The target is a LysR-family transcriptional regulator (H-NS-dependent flhD regulator) from Gammaproteobacteria.

Target sequence: MDTELLKTFLEVSRTRHFGRAAESLYLTQSAVSFRIRQLENQLGVNLFTRHRNNIRLTAAGEKLLPYAETLMSTWQARPQGGGAYLTT

Starting nanobody, numbered sequentially along its chain: ELQLVESGGGLVQAGGSLTVSCAASGFTFSDYEMHWSRQAPGKERELVATIDSGGETVYADTVKGRFTISRDNAKNTLYLQMNSLKPEDTAMYYCARYDPEDEYGNYWGQGTQVTVSG

The predicted pose of the binder on its target:
Amino acid sequence: MDTELLKTFLEVSRTRHFGRAAESLYLTQSAVSFRIRQLENQLGVNLFTRHRNNIRLTAAGEKLLPYAETLMSTWQARPQGGGAYLTT
Amino acid sequence: ELQLVESGGGLVQAGGSLTVSCAASGFTFSDYEMHWSRQAPGKERELVATIDSGGETVYADTVKGRFTISRDNAKNTLYLQMNSLKPEDTAMYYCARYDPEDEYGNYWGQGTQVTVSG
């Protein structure tokens, strides 16, 4: 699992807006969308739906969210007695 | 009835070129973003390229500069032109329609095998 994909997922989840997530990540909206679709492709399910311009997490997205938060928290923490370190 | 049928795969030498096609039916092709993905044995499925309804394209870094996705809305056909092929490009290539309202995934075709020898 590429940490850049999870970081992008978390930011879209937080903002509920691909454009705002793109601004925060210093990416184009197209790049953000591509990353989300790549993650969805790897999982075989969609993580977001868009209905009448409203972006919502799917059931799979809701389940992924706490795991993604935990992985990114571990990635950001320096190893302190044997913790895992994830690279980008 | 929604159908996506890939074709044009085959055996090609490293450095060569190949175009794969996807014939779409059963939906308004021009309204949807379309994808090419690929999966090699023992590897995760990789998103290769996307093209939105307005023709904007995005590529995976692994294929950027070598592959070109395109669409012909009059023929309901999606294309992937692959140049400078490498053995690492060997995979089953799948056409997919992205549906932003579907929680359970994209529609996929049956795939077309591309094998790059060398």

All structures and effects on binding here are computed estimates, and none has been tested by experiment.

## Mutant 1

Q: Would changing D to E at position 102 likely compromise the binder's hold on the target?

A: Unlikely; the predicted hold stays about the same. This CDR3 residue hydrogen-bonds to target N46 through its backbone, which either acid can do. Only improvements are carried forward, so the starting nanobody remains the best design so far.

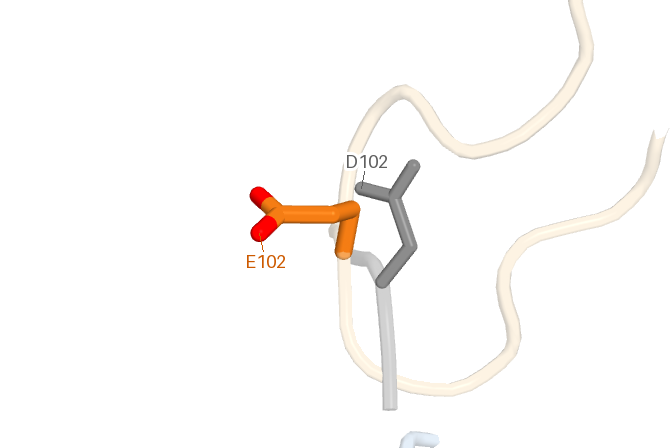
D to E at position 102, with the old side chain gray and the new one orange; target residues, blue in these close-ups, are too distant to appear here. Only one of the repeated predictions is pictured each time, with dashes for its possible hydrogen bonds; the text counts only contacts that most of the models share.

## Mutant 2

Q: Will P to H at position 100 let the binder engage the target more strongly?

A: No, it is predicted to engage less strongly. P100 in CDR3 makes a backbone-to-backbone hydrogen bond with target R50, whereas the histidine mutant cannot be placed reliably on the target. Proline restricts the backbone and may hold this loop in a useful shape.

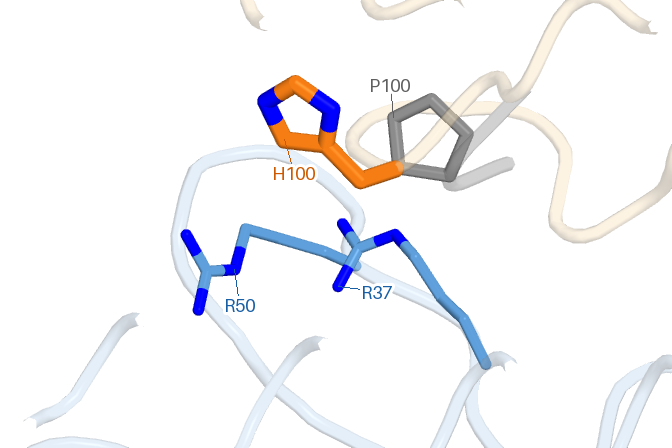
P to H at position 100, overlaid on the earlier pose beside target R37 and R50.

## Mutant 3

Q: Imagine the best design so far with E to D at position 33 and P to W at position 100. How would its affinity compare?

A: Its predicted affinity is lower. E33 in CDR1 normally forms a salt bridge with target R37, and P100 bonds to the target backbone. The mutant has no dependable pose, so its contacts are unknown, and either the shorter acid or the bulky ring could be responsible.

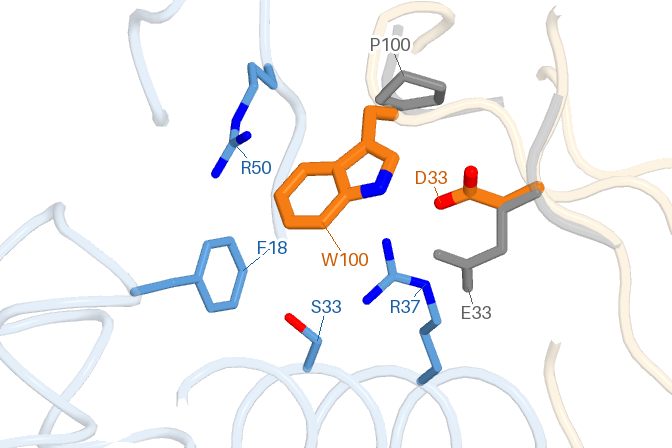
E to D at position 33 and P to W at position 100, overlaid on the earlier pose near target F18, R37 and R50.

## Mutant 4

Q: Could you check whether H to D at position 35 gives the target a stronger partner?

A: The prediction is an equivalent partner. H35 in CDR1 rests against target R37, and aspartate replaces that contact with a salt bridge, while binder E44 gains a hydrogen bond to target Q42. The cost of stripping water from a charged group may cancel these gains. H35 stays.

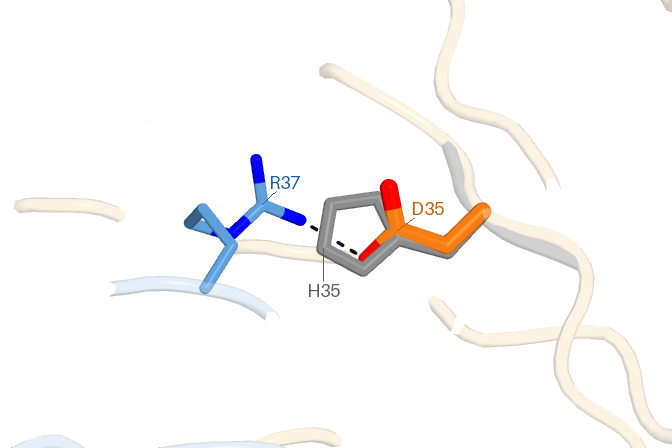
H to D at position 35 beside target R37, with the old binder overlaid on the new pose.

## Mutant 5

Q: True or false: D to E at position 102 with N to F at position 106 would cost the binder some binding?

A: False; it gains predicted binding, and both changes are kept. In CDR3, N106 only grazes target N46, but F106 lies against target E40 and N41. Binder R45 gains hydrogen bonds to target N41, and binder Y98 to target E40.

E102 keeps its backbone bond and makes little difference alone, so the phenylalanine is the likely source of the gain. Even polar target residues have carbon atoms and flat groups that a ring can cover.

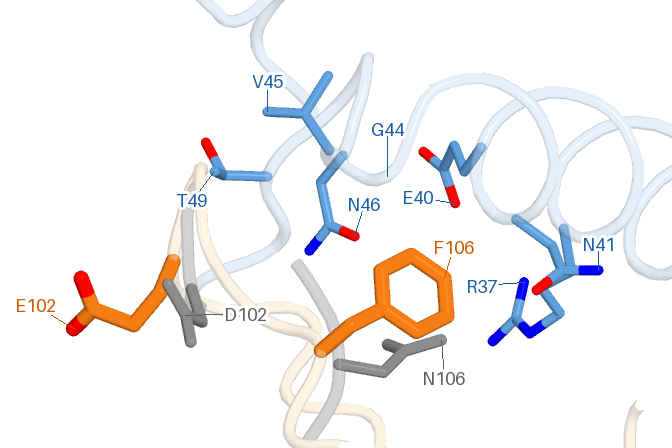
N to F at position 106 and D to E at position 102, with target residues including E40, N41 and N46.

## Mutant 6

Q: How does predicted affinity respond to P to L at position 100?

A: It falls, so P100 stays. Leucine keeps the backbone bond to target R50 and adds packing against target T49 and R50. Elsewhere, binder R45 loses its hydrogen bonds to target N41, and binder E103 loses contact with target V45. Replacing proline may shift how the whole binder sits, outweighing the local gain.

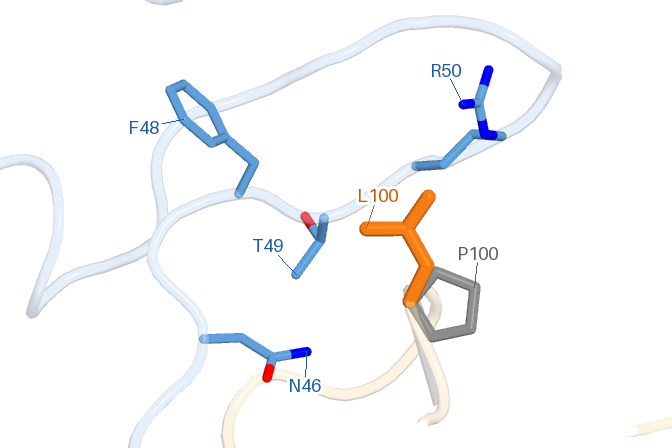
P to L at position 100, near target N46, F48, T49 and R50.

## Mutant 7

Q: Would Y to I at position 59 likely compromise the binder's hold?

A: Unlikely; the modelled hold is about the same, and the change is not kept. Both residues at this CDR2 position merely brush target F34, so there is probably little to lose or gain.

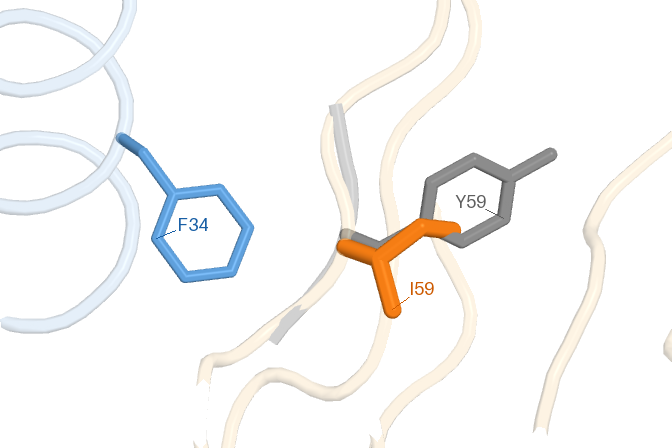
Y to I at position 59, beside target F34.

## Mutant 8

Q: Will E to D at position 33 with Y to S at position 98 let the binder engage more strongly?

A: No, far less strongly in the prediction. Y98 in CDR3 presses against target R37 and N46 and hydrogen-bonds to target E40, while binder E33 pairs with target R37. No trustworthy pose emerges for the mutant. Both replacements are shorter and may fail to reach their partners, but their effects cannot be separated.

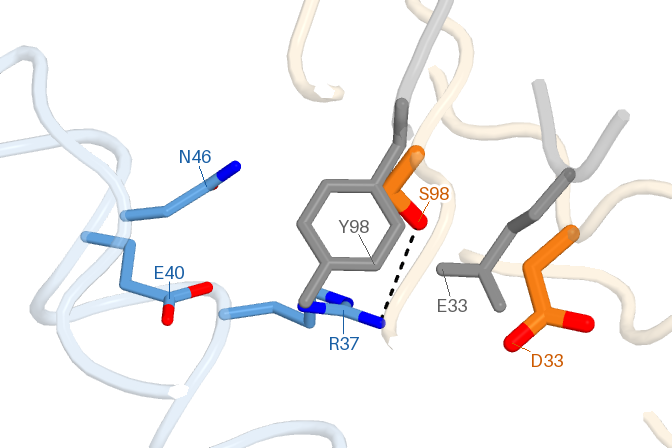
Y to S at position 98 and E to D at position 33, with target R37, E40 and N46.

## Mutant 9

Q: Picture a mutant differing from the best design so far only by P to W at position 100 and E to L at position 103. How would its affinity compare?

A: Its computed affinity is lower. W100 reaches target F18, R50 and I55 but lacks proline's backbone bond to R50. In CDR3, E103 lies against target V45, T58 and A59 and hydrogen-bonds to the backbone of target A60. L103 gives these up, retaining only the backbone bond to target N46. The new hydrophobic contacts apparently do not repay the combined losses.

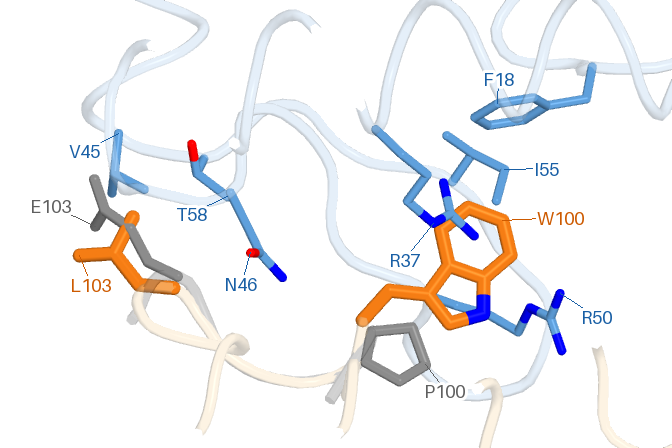
P to W at position 100 and E to L at position 103, with target residues including F18, N46, R50 and T58.

## Mutant 10

Q: Can you tell whether Y to N at position 98 with E to N at position 102 gives the target a stronger partner?

A: It gives a weaker one, by prediction. N98 still touches target R37 and hydrogen-bonds to target N46, but tyrosine's bond to target E40 is gone. N102 preserves the backbone bond to target N46. Elsewhere the binder gains packing at target S30 and N46 and loses some at target N41 and F34. Losing the tyrosine is a plausible cause, though it is not tested alone.

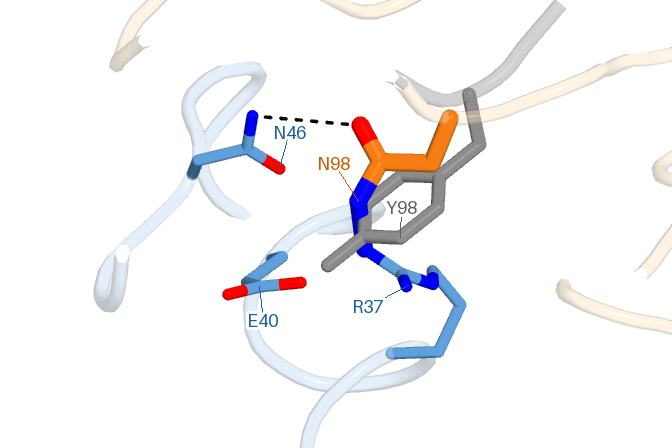
Y to N at position 98, among target R37, E40 and N46.

## Mutant 11

Q: True or false: P to R at position 100 would cost the binder some binding?

A: True, predicted binding drops. Arginine forms a salt bridge with target E40, hydrogen-bonds to the backbone of target F48 and touches target T49. However, the backbone bond to target R50 disappears, and the new positive charge sits near target R37. Repulsion may add to the cost of losing proline's rigidity.

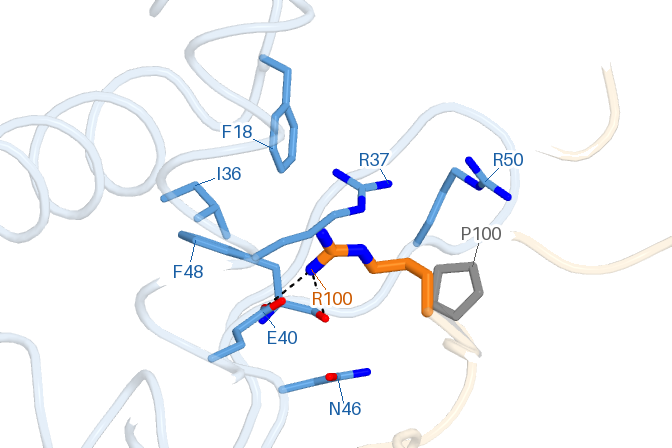
P to R at position 100, with target residues including R37, E40, F48 and R50.

## Mutant 12

Q: What happens to predicted affinity with V to A at position 58 and F to N at position 106?

A: It falls. In CDR2, A58 still contacts target F34, as valine does. N106 gives up the ring's packing against target E40 and N41 and only skims target N46, while binder R45 loses its hydrogen bonds to target N41. This mirrors mutant 5 and points to position 106, although the alanine may contribute.

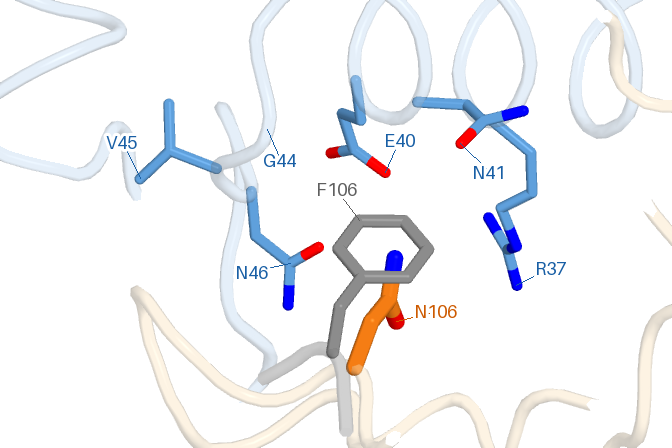
F to N at position 106, with target residues including E40, N41 and N46.

## Mutant 13

Q: Would F to D at position 106 likely compromise the binder's hold?

A: Yes, the predicted hold is far weaker. The mutant has no credible pose, so the reason must be inferred. Aspartate removes the ring that covers target E40 and N41, and it would bring a negative charge close to that glutamate.

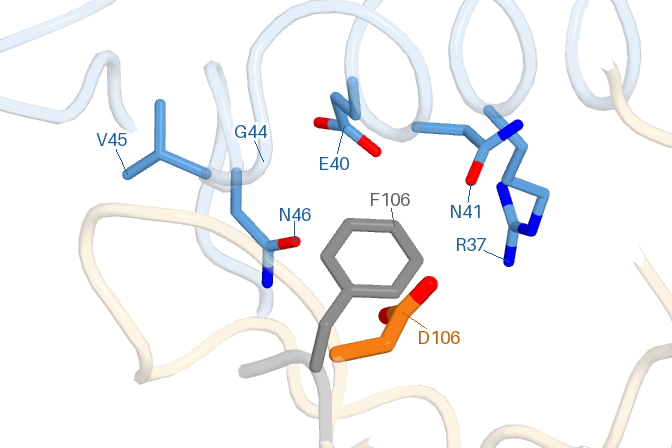
F to D at position 106, overlaid on the earlier pose near target E40, N41 and N46.

## Mutant 14

Q: Will V to D at position 58 let the binder engage the target more strongly?

A: Yes, more strongly in the model, and D58 joins E102 and F106 in the best design so far. Both valine and aspartate sit against target F34, and the only added contact is between binder framework residue L47 and target N41. These contacts do not really explain why an acid is favored here.

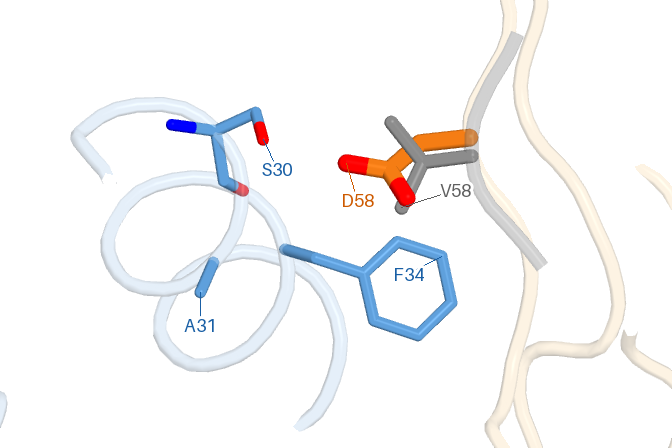
V to D at position 58, near target S30, A31 and F34.

## Mutant 15

Q: Imagine adding E to Y at position 33 and F to H at position 106 to the best design so far. How would affinity compare?

A: Predicted affinity is far lower. Before the changes, E33 pairs with target R37, and F106 spreads over target E40, N41, G44 and V45. Afterwards the binder's placement is uncertain. Tyrosine cannot form the salt bridge, and histidine is smaller and more polar than phenylalanine, so either or both may do the damage.

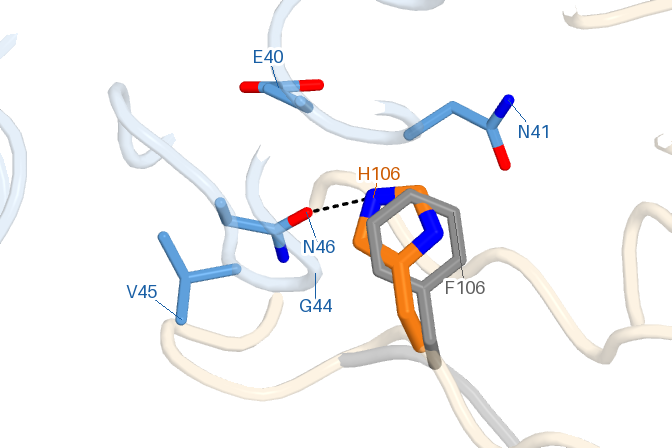
F to H at position 106, with target E40, N41, G44, V45 and N46.

## Mutant 16

Q: Could you check whether G to D at position 54 gives the target a stronger partner?

A: The model gives an equivalent one, so G54 stays. Neither residue at this CDR2 position makes lasting contact with the target, which probably explains the indifference.

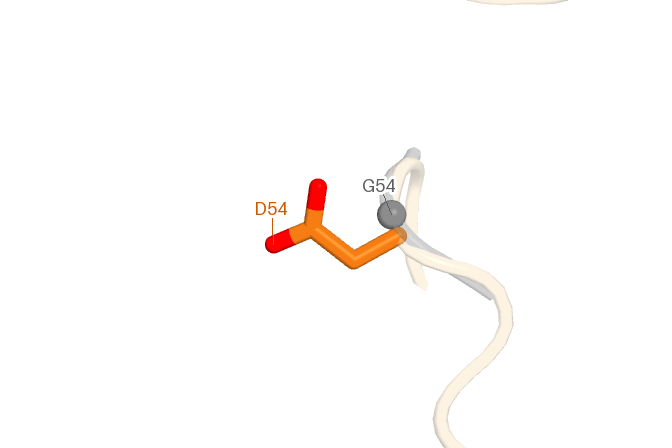
G to D at position 54, with no target residue near enough to draw.

## Mutant 17

Q: True or false: D to Y at position 99 would cost the binder some binding?

A: False; predicted binding is retained, though the change is not kept. This CDR3 residue bonds to target N46 through its backbone, and tyrosine does the same. Binder H35 loses its packing against target R37 without evident cost.

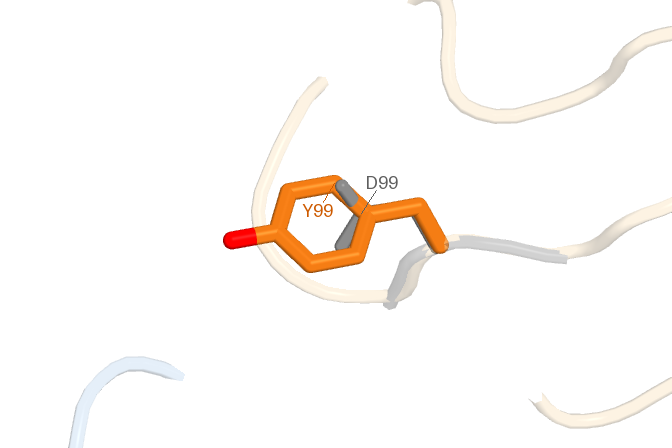
D to Y at position 99, with no target residue in drawing range.

## Mutant 18

Q: How does predicted affinity respond to E to V at position 101 with E to Q at position 103?

A: It falls sharply. Position 101 in CDR3 only grazes target T49 and R50 either way. Q103 keeps the backbone bond to target N46 and contact with target T58, but it loses packing against target V45 and A59, and its other hydrogen bond moves from the backbone of target A60 to that of A59. Binder F106 also loses contact with target N41. Removing the negative charges may matter too, but neither change can be blamed alone.

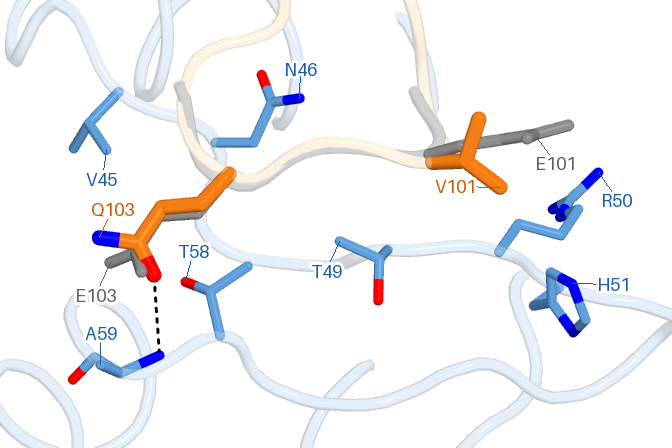
E to V at position 101 and E to Q at position 103, with target residues including V45, N46, R50, T58 and A59.

## Mutant 19

Q: Would F to I at position 29 with D to N at position 99 likely compromise the binder's hold?

A: Unlikely; the hold is predicted to tighten, and both changes are kept. Position 29 in CDR1 has no persistent target contact before or after, and N99 keeps the backbone bond to target N46.

The differences lie elsewhere. Binder H35 gains a hydrogen bond to target N41, and binder Y98 bonds to target R37 and packs against target E40, while binder E103 loses contact with target V45. The loops may settle differently, but which change is responsible is unresolved.

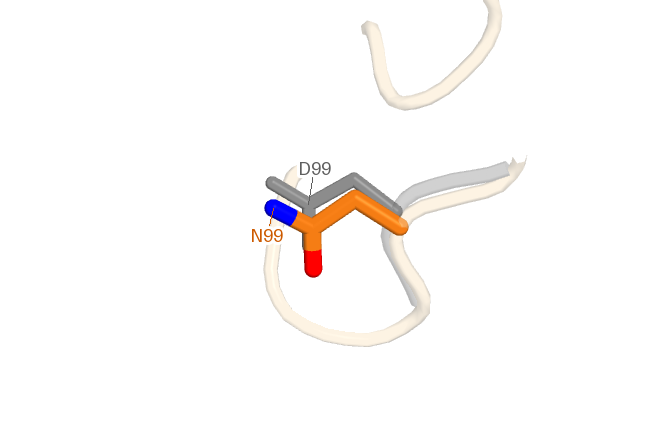
D to N at position 99, with no target residue close enough to show.

## The resulting design

Mutant 19 is the best design overall, with a confidently modelled interface and far better predicted binding than the start. It carries F to I at position 29, V to D at position 58, D to N at position 99, D to E at position 102 and N to F at position 106.

Final sequence: ELQLVESGGGLVQAGGSLTVSCAASGFTISDYEMHWSRQAPGKERELVATIDSGGETDYADTVKGRFTISRDNAKNTLYLQMNSLKPEDTAMYYCARYNPEEEYGFYWGQGTQVTVSG

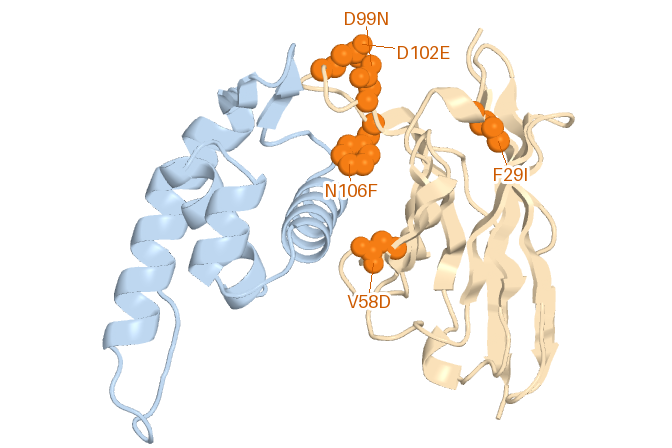
The whole final complex, with the target pale blue, the binder pale orange and side chains that differ from the start as orange spheres.

The predictions favor aromatic side chains against the target helix bearing R37, E40 and N41. Binder F106 supplies a nonpolar ring, and binder Y98 combines packing with hydrogen bonds. Binder E33 supplies a long acid for target R37, although it and Y98 are only ever changed alongside other residues. Binder H35, S37, R45 and W108 meet target N41, while binder L47, T50, D58 and A60 surround target F34, with aspartate preferred over valine at position 58.

Along target N46 to R50, the predictions favor a CDR3 whose backbone is set up for hydrogen bonding. That means proline at binder position 100, and probably glutamate at 103 to reach target T58 and A59. Binder positions 99 and 102 bond through the backbone and allow some variation, while the changes tried at 54 and 59 make little difference.

The models disfavor replacing binder P100, even with residues that add contacts, and putting an acid at position 106. They also disfavor the combinations that make position 106 polar, shrink Y98, or replace E33 or E103.